# Reshaping an antibody interface with HigA

The target was a bacterial addiction module antidote protein of the HigA family.

Target sequence: MHKPSHPGAILREDVLKPLDMTVTEFAKKLKISRQVLSGILNEKIGISPTMALKLAKALDTSAGSWLNMQIAYDLWQAKQTVNVDDVEVINKIKAA

Starting antibody Fv, with heavy (HC) and light (LC) chains each numbered sequentially: VH: QVQLQESGPGLVKPSETLSLTCTVSGFSLRGNALHWVRQAPGKGLEWLGVIYSNGTTSYNTPFTSRLTISVDTSKNQFSLKLSSVTAADTAVYYCARRYIFPLPHWGQGTLVTVSS VL: EIVLTQSPDFQSVTPKEKVTITCRASQSVFDFLHWYQQKPDQSPKLLIKHANRLESGIPSRFSGSGSGTDFTLTINSLEAEDAATYYCQQSHGSPLTFGQGTKLEIK

The two are predicted to dock like this:
């Protein structure tokens, strides 16, 4: 699986940059703190369901797309560090 | 009313520089990105690159060494220069405005033929 | 680079029929997938944005569906003026990429 983009990267490259919009302006339009938005844009904070709804309204997108983007990123991150070798498959079929 | 119009010479010799201009009106350059897309005769669409209102550019990988996109805000003009052209660069060249994600506004296109 | 593969490459269709064109992405583009119509000697025209949102001024016989990697453009009750080449385009990743196109002709 390719490393998926964090939603913050999409917001930087496809929203703020093309709109020539400052972080302060965007935070004001979203009715959130600049600190929260900056955290998302720097890929330090993920997209919550509340944030996904705000982005969907502001950008005329689906809310699910933002959440799915975040989930894909988080799963990829977890795969780089999480070891599940000690988790057994339930209901394993015996070799005949 | 958003308008984009490409212009430039229709014929360019191999190894020379292709130079095009996109003249825009009907929207503020701030908050908009200008893309260049080309289409070889009978072929599909190929994205070349983008310039943002702050002058920042991003180019498609095959073109990074040959492509320059620039803007003159006093003239509402964007420019494309493609150096060292070959016959493979023969195409209709479009400029297109991007507002957020899609490309809703396109110029009519200008054919550039690379031939001796 | 995200590759978009359309199907079919070409379709000859009768007016009033329902037409379906597909676009498959090599990796998820979520709903950042857009559809364009291009008639001969014309520039592309945006039809559908964000997979399923009809652009203003586009007839309601056009619709889009899908998310992730599999997308569909549908023309309900084809009209003669719909003879054109159709492209999908993704804006999730850089570079922006287009499908190879689907040409519709009228029988």
């Amino acid at each position: 699986m390719h490393k998926p983009s964090h939603p913050g990267a999409i917001l930087r490259e496809d929203v703020l940059k093309p709109l020539d919009m400052t972080v302060t302006e965007f935070a004001k339009k979203l009715k959130i703190s600049r600190q929260v938005l900056s955290g998302i844009l720097n890929e330090k904070i993920g997209i919550s369901p509340t944030m996904a709804l705000k982005l969907a309204k502001a950008l005329d997108t689906s809310a699910g797309s933002w959440l799915n983007m975040q989930i894909a990123y988080d799963l990829w991150q977890a795969k780089q560090t999480v070891n599940v070798d000690d988790v057994e498959v339930i209901n394993k079929i015996k070799a005949a | 009313q958003v308008q984009l119009q490409e212009s430039g010479p229709g014929l360019v010799k191999p190894s020379e520089t292709l130079s095009l201009t996109c003249t825009v009106s009907g929207f503020s350059l701030r908050g908009n990105a200008l893309h260049w897309v080309r289409q070889a005769p009978g072929k599909g669409l190929e994205w070349l690159g983008v310039i943002y209102s702050n002058g920042t550019t991003s180019y498609n990988t095959p073109f990074t060494s040959r492509l320059t996109i620039s803007v003159d805000t006093s003239k509402n003009q964007f420019s494309l220069k493609l150096s060292s052209v070959t016959a493979a660069d023969t195409a209709v060249y479009y400029c297109a405005r991007r507002y957020i994600f899609p490309l809703p506004h396109w110029g009519q296109g200008t054919l550039v033929t690379v031939s001796s | 680079e995200i590759v978009l593969t359309q199907s079919p490459d070409f379709q000859s269709v009768t007016p009033k029929e329902k037409v379906t064109i597909t676009c498959r992405a090599s990796q998820s583009v979520f709903d950042f997938l857009h559809w364009y119509q291009q008639k001969p000697d014309q520039s592309p025209k945006l039809l559908i944005k964000h997979a399923n949102r009809l652009e203003s001024g586009i007839p309601s016989r056009f619709s889009g569906s899908g998310s992730g990697t599999d997308f569909t453009l549908t023309i309900n009750s084809l009209e003669a003026e719909d003879a054109a080449t159709y492209y999908c385009q993704q804006s999730h990743g850089s570079p922006l990429t287009f499908g190879q196109g689907t040409k519709l002709e009228i029988k």

All structures and binding outcomes described here were predicted by computer, and none was measured in an experiment.

## The target's D60 loop and the surface beside it

Trial 1 made the mutation LC R53F in CDR-L2, where the arginine lay against target D60 and formed a salt bridge with it. The variant ranked far lower than the starting design. The model could not place it on the target with confidence, so there were no new contacts to interpret. Phenylalanine offers neither a positive charge nor a hydrogen-bond donor, which probably made it a poor partner for this acidic loop residue.

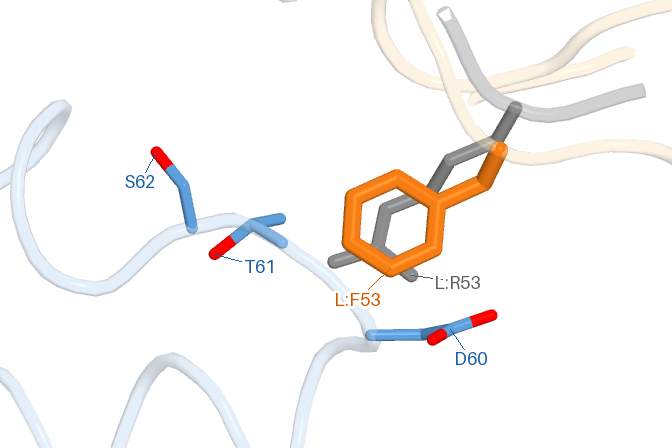
LC R53F is shown near target D60, T61 and S62, with the old side chain in gray, the new one in orange and target residues in blue. Each close-up shows one of several predicted models, with close polar atoms joined by dashes; the text goes by what most predictions agree on, which may be fewer bonds.

Trial 2 tested HC I100L in CDR-H3, whose isoleucine only grazed target D14, V15 and L19. This design ranked higher and became the best design so far. The leucine settled against target L59, and HC A33 gained contact with target P18, although HC R30 lost some of its hold on target D20 and its salt bridge to target E25. Leucine branches farther from the backbone than isoleucine, and that shape may have fitted the nonpolar surface better.

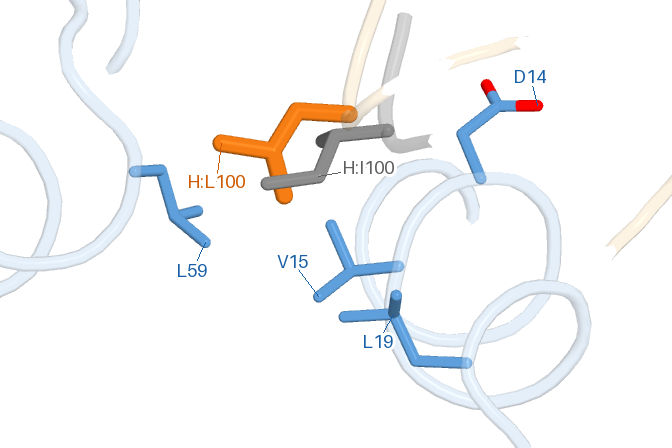
HC I100L is shown with target D14, V15, L19 and L59.

In trial 3, LC D31T replaced a CDR-L1 aspartate that hydrogen-bonded to target S62 and S65. The ranking hardly moved, and the aspartate stayed. Threonine bonded to target S65, partly through the backbone, but not to S62, while LC R53 lost a hydrogen bond to the backbone of target D60. Either short polar side chain seemed adequate beside these serines.

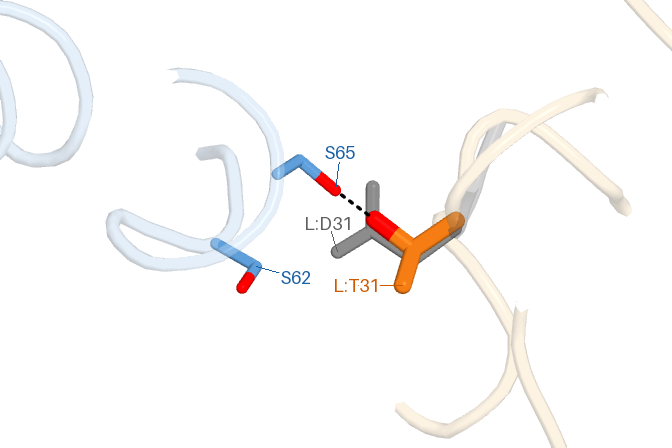
LC D31T is shown beside target S62 and S65.

Trial 4 introduced HC F101R in CDR-H3, where the phenylalanine rested on target D14, T61 and W66. By the model, this variant was far less likely to bind than the best design so far. No reliable arrangement of the complex emerged. Although arginine could in principle pair with target D14, the likely costs were losing an aromatic ring against target W66 and burying a charge in a largely nonpolar site.

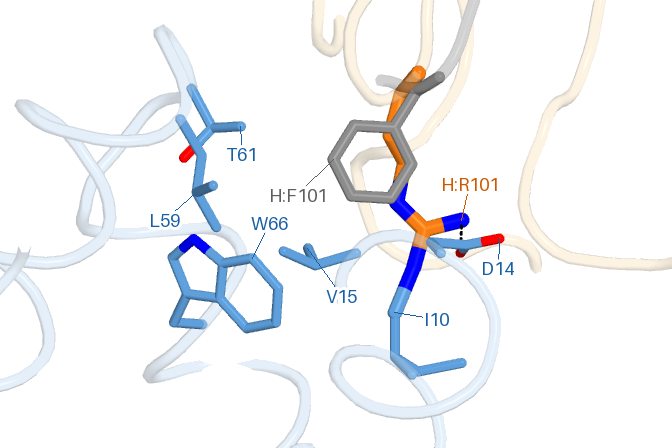
HC F101R is shown among target I10, D14, V15, L59, T61 and W66.

Trial 5, LC F30Y, added a hydroxyl to a CDR-L1 ring that touched the helical target residues N68 and M69. It ranked about level with the best design so far and was not kept. Tyrosine preserved those contacts and also reached target S65. Elsewhere, HC R30 recovered contacts with target D20 and HC L100 met target L19, while LC R53 lost its bond to the backbone of target D60. The shared ring probably did the useful work, with the hydroxyl adding little.

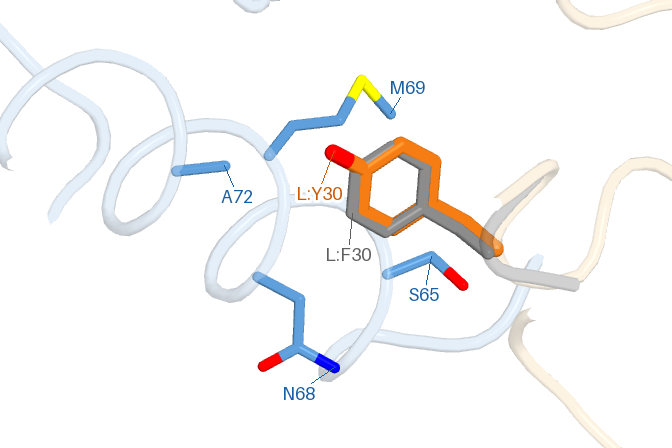
LC F30Y is shown against target S65, N68, M69 and A72.

Trial 6 made HC P102R, changing a CDR-H3 proline that had no lasting contact with the target. The design ranked better, so this mutation was carried forward with HC I100L. The arginine formed a salt bridge with target D60 and a hydrogen bond to its backbone, and LC F32 gained contact with target T61. A long, positively charged side chain apparently turned an unused position into another partner for the acidic loop.

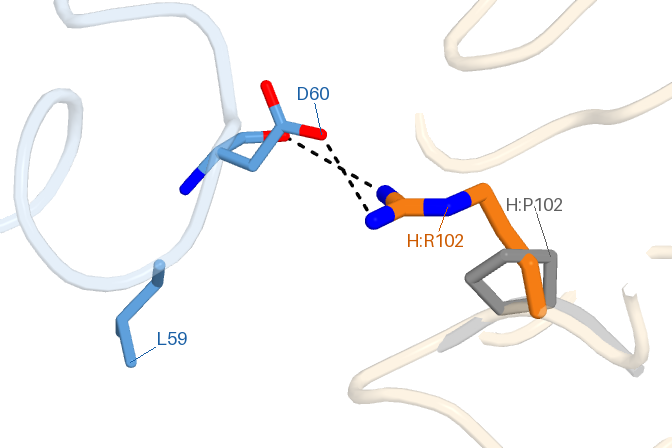
HC P102R is shown with target L59 and D60.

## Contacts from CDR-H1, CDR-L3 and CDR-L1

Trial 7 tested HC R30H in CDR-H1, where the arginine made a salt bridge with target D20. The variant ranked much the same as the best design so far, which was retained. Histidine, shorter and mostly uncharged, only brushed target D20. The salt bridge was probably worth little, as is often true of charge pairs that water can easily reach.

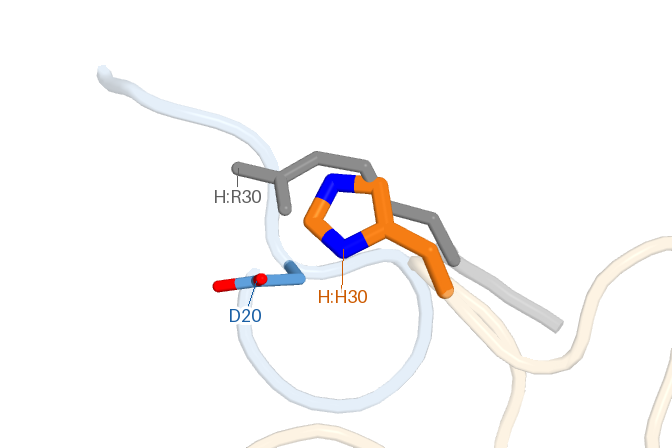
HC R30H is shown next to target D20.

In trial 8, LC H92F replaced a CDR-L3 histidine lying against target I10 and M69. The model found it about as likely to bind, and it was not adopted. Phenylalanine touched the same residues, while contacts lapsed between HC A33 and target P18 and between LC F32 and target T61. Either flat ring appeared able to cover this patch, with no net benefit from greater hydrophobicity.

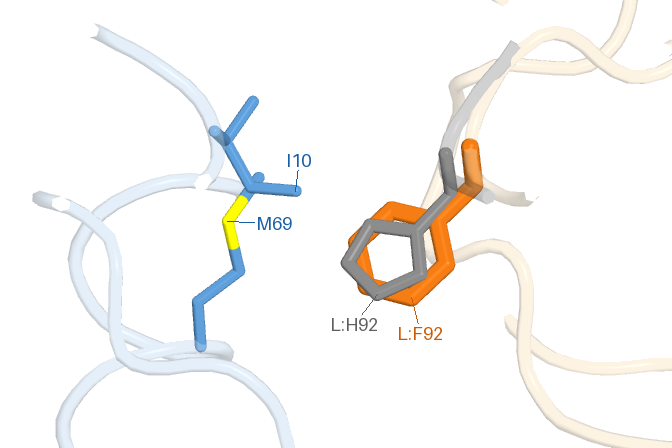
LC H92F is shown with target I10 and M69.

Trial 9, LC Q27N, shortened a CDR-L1 glutamine that leaned on H2, a histidine near the target's N terminus. The ranking was essentially unchanged, so the glutamine remained. Asparagine still reached target H2, though LC F32 lost touch with target T61. The length of the amide seemed to matter little here, perhaps because a chain end can adjust.

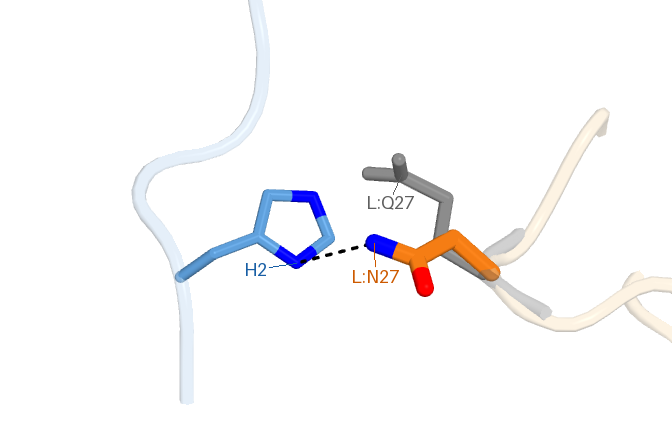
LC Q27N is shown beside target H2.

## CDR-H2 and CDR-L1 along the target's helices

Trial 10 combined HC T56D + LC D31Q. The CDR-H2 threonine had only skimmed target K17, while the CDR-L1 aspartate hydrogen-bonded to target S62 and S65. The pair ranked worse than the best design so far and was dropped. HC D56 lay against target K17 and made a salt bridge with it, but LC Q31 bonded only to target S62, and LC F32 lost contact with target T61. Glutamine may have been too long for a site that accepted aspartate and threonine. Neither mutation was tested alone, however, so either could have caused the decline.

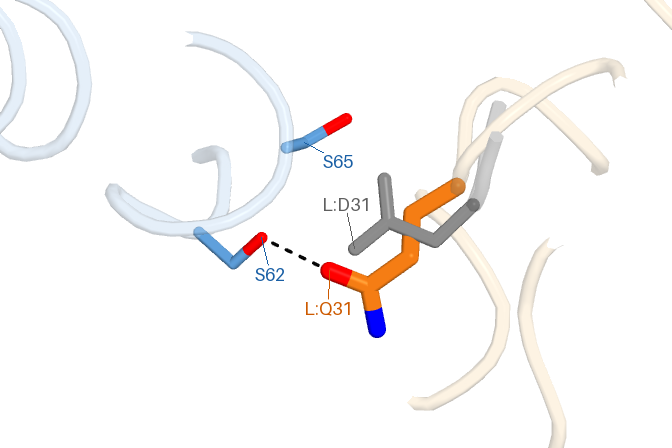
LC D31Q is shown with target S62 and S65.

Trial 11 made HC N54S + HC S58K at CDR-H2 positions that had no persistent contact with the target. The result was more likely to bind, by the model, and both mutations joined the best design so far. HC S54 still made no regular contact, whereas HC K58 formed a salt bridge with target E13. The LC F32 contact with target T61 was lost here too. The new charge pair was a plausible reason for the gain, but its effect could not be separated from that of the serine.

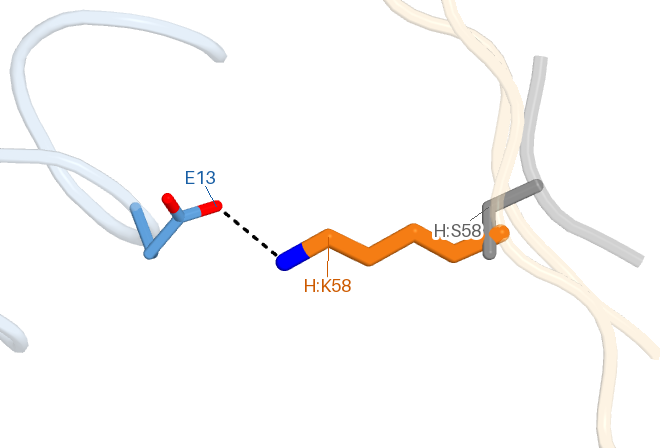
HC S58K is shown near target E13.

Trial 12 returned to CDR-L1 with LC F30L. The phenylalanine by then spanned target N68, M69 and A72. This variant ranked far worse and was set aside. Leucine reached only target M69, and LC F32 came away from target W66, although HC R30 regained bonds to target D20 and E25. Since tyrosine had been tolerated, the position probably needed a broad aromatic ring to cover the helix and perhaps to support LC F32.

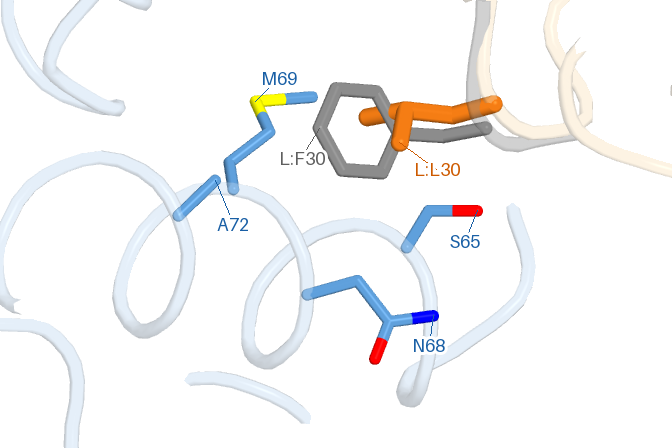
LC F30L is shown against target S65, N68, M69 and A72.

In trial 13, HC Y52D replaced a CDR-H2 tyrosine that lay across target K17 and P18. It ranked lower than the best design so far, and the tyrosine was kept. Aspartate traded that packing for a salt bridge with target K17. HC N32 gained a backbone hydrogen bond with target P18, while HC R98 lost its bond to the backbone of target D14. A charge pair apparently could not replace a ring resting on proline and on the nonpolar stem of lysine.

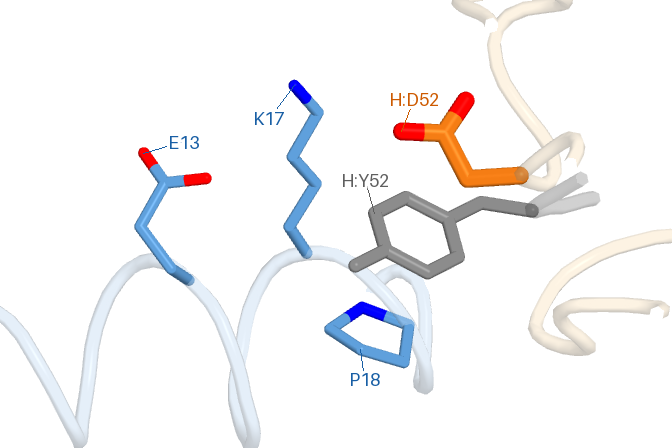
HC Y52D is shown with target E13, K17 and P18.

## CDR-H3 between target D60 and D14

Trial 14, HC R102P, restored the starting proline in place of the arginine that engaged both the charge and the backbone of target D60. The model rated the reversion less likely to bind, so the arginine stayed. Proline again made no stable contact. HC R98 also lost its bond to the backbone of target D14, HC F101 left target W66, and LC F30 left target A72. This agreed with trial 6 and suggested that the arginine helped seat other parts of the interface.

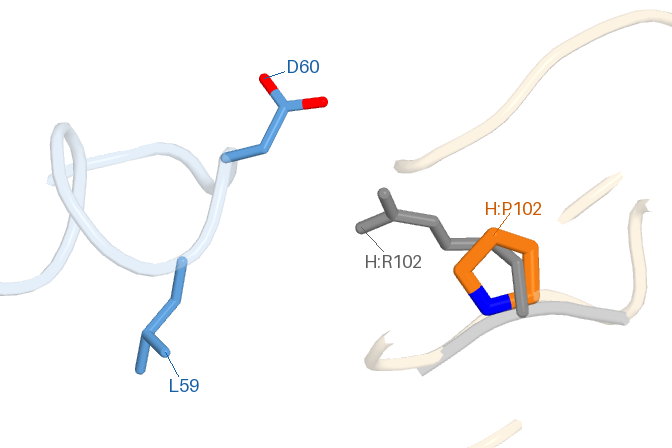
HC R102P is shown beside target L59 and D60.

Trial 15 tested HC R98P. This CDR-H3 arginine formed a salt bridge with target D14, hydrogen-bonded to its backbone and touched target P18. The variant ranked worse and was not carried forward. Proline kept none of these contacts, though HC F101 gained one with target L59. The lost interactions were the likely cause, and proline's rigid backbone may also have altered the loop.

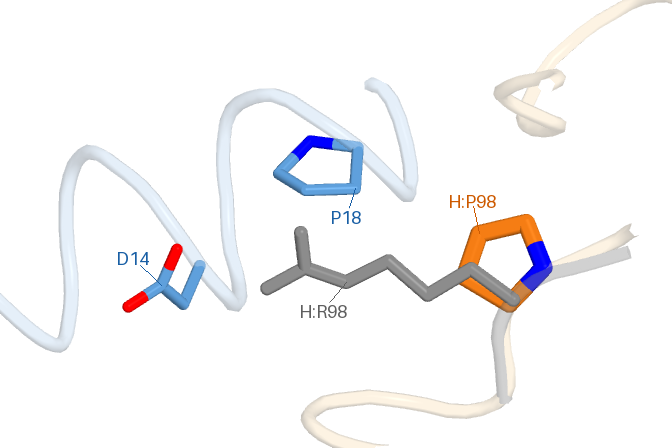
HC R98P is shown with target D14 and P18.

## The interface as a whole

The best design overall came from trial 11 and carried HC N54S + HC S58K + HC I100L + HC P102R, with the light chain unchanged. It ranked far higher than the starting design, and its interface was predicted with confidence.

Final sequences: VH: QVQLQESGPGLVKPSETLSLTCTVSGFSLRGNALHWVRQAPGKGLEWLGVIYSSGTTKYNTPFTSRLTISVDTSKNQFSLKLSSVTAADTAVYYCARRYLFRLPHWGQGTLVTVSS VL: EIVLTQSPDFQSVTPKEKVTITCRASQSVFDFLHWYQQKPDQSPKLLIKHANRLESGIPSRFSGSGSGTDFTLTINSLEAEDAATYYCQQSHGSPLTFGQGTKLEIK

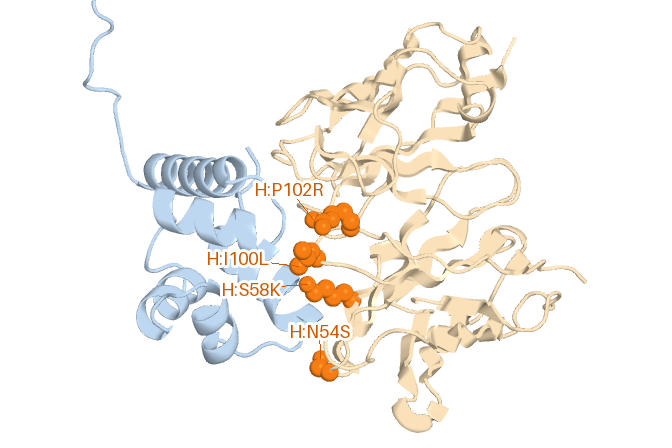
The whole final complex is shown with the target in pale blue, the antibody in pale orange and the side chains that differ from the start as orange spheres.

The predictions favored an aromatic and nonpolar core against the target's helices. HC F101 sat on target D14, V15, T61 and W66, and leucine at HC 100 reached target L59. Phenylalanine or tyrosine at LC 30 covered target N68 and M69, LC F32 met target W66 and M69, and HC Y52 lay over target K17 and P18.

Around that core, they favored positive side chains facing the target's acids: LC R53 and HC R102, accompanied by framework LC K49, at D60, and HC R98 at D14. HC K58 at target E13 probably helped as well, though it was tested only with HC N54S. There was more freedom at HC 30 (arginine or histidine), LC 27 (either amide), LC 31 (aspartate or threonine) and LC 92 (histidine or phenylalanine).

The changes to avoid, by the model, were replacing the core rings with charged or smaller side chains and removing the arginines that faced target D14 and D60. Neither design that placed an aspartate opposite target K17 was favored, so a new salt bridge did not by itself ensure better predicted binding. The favored designs added contacts from underused positions while keeping the core rings in place.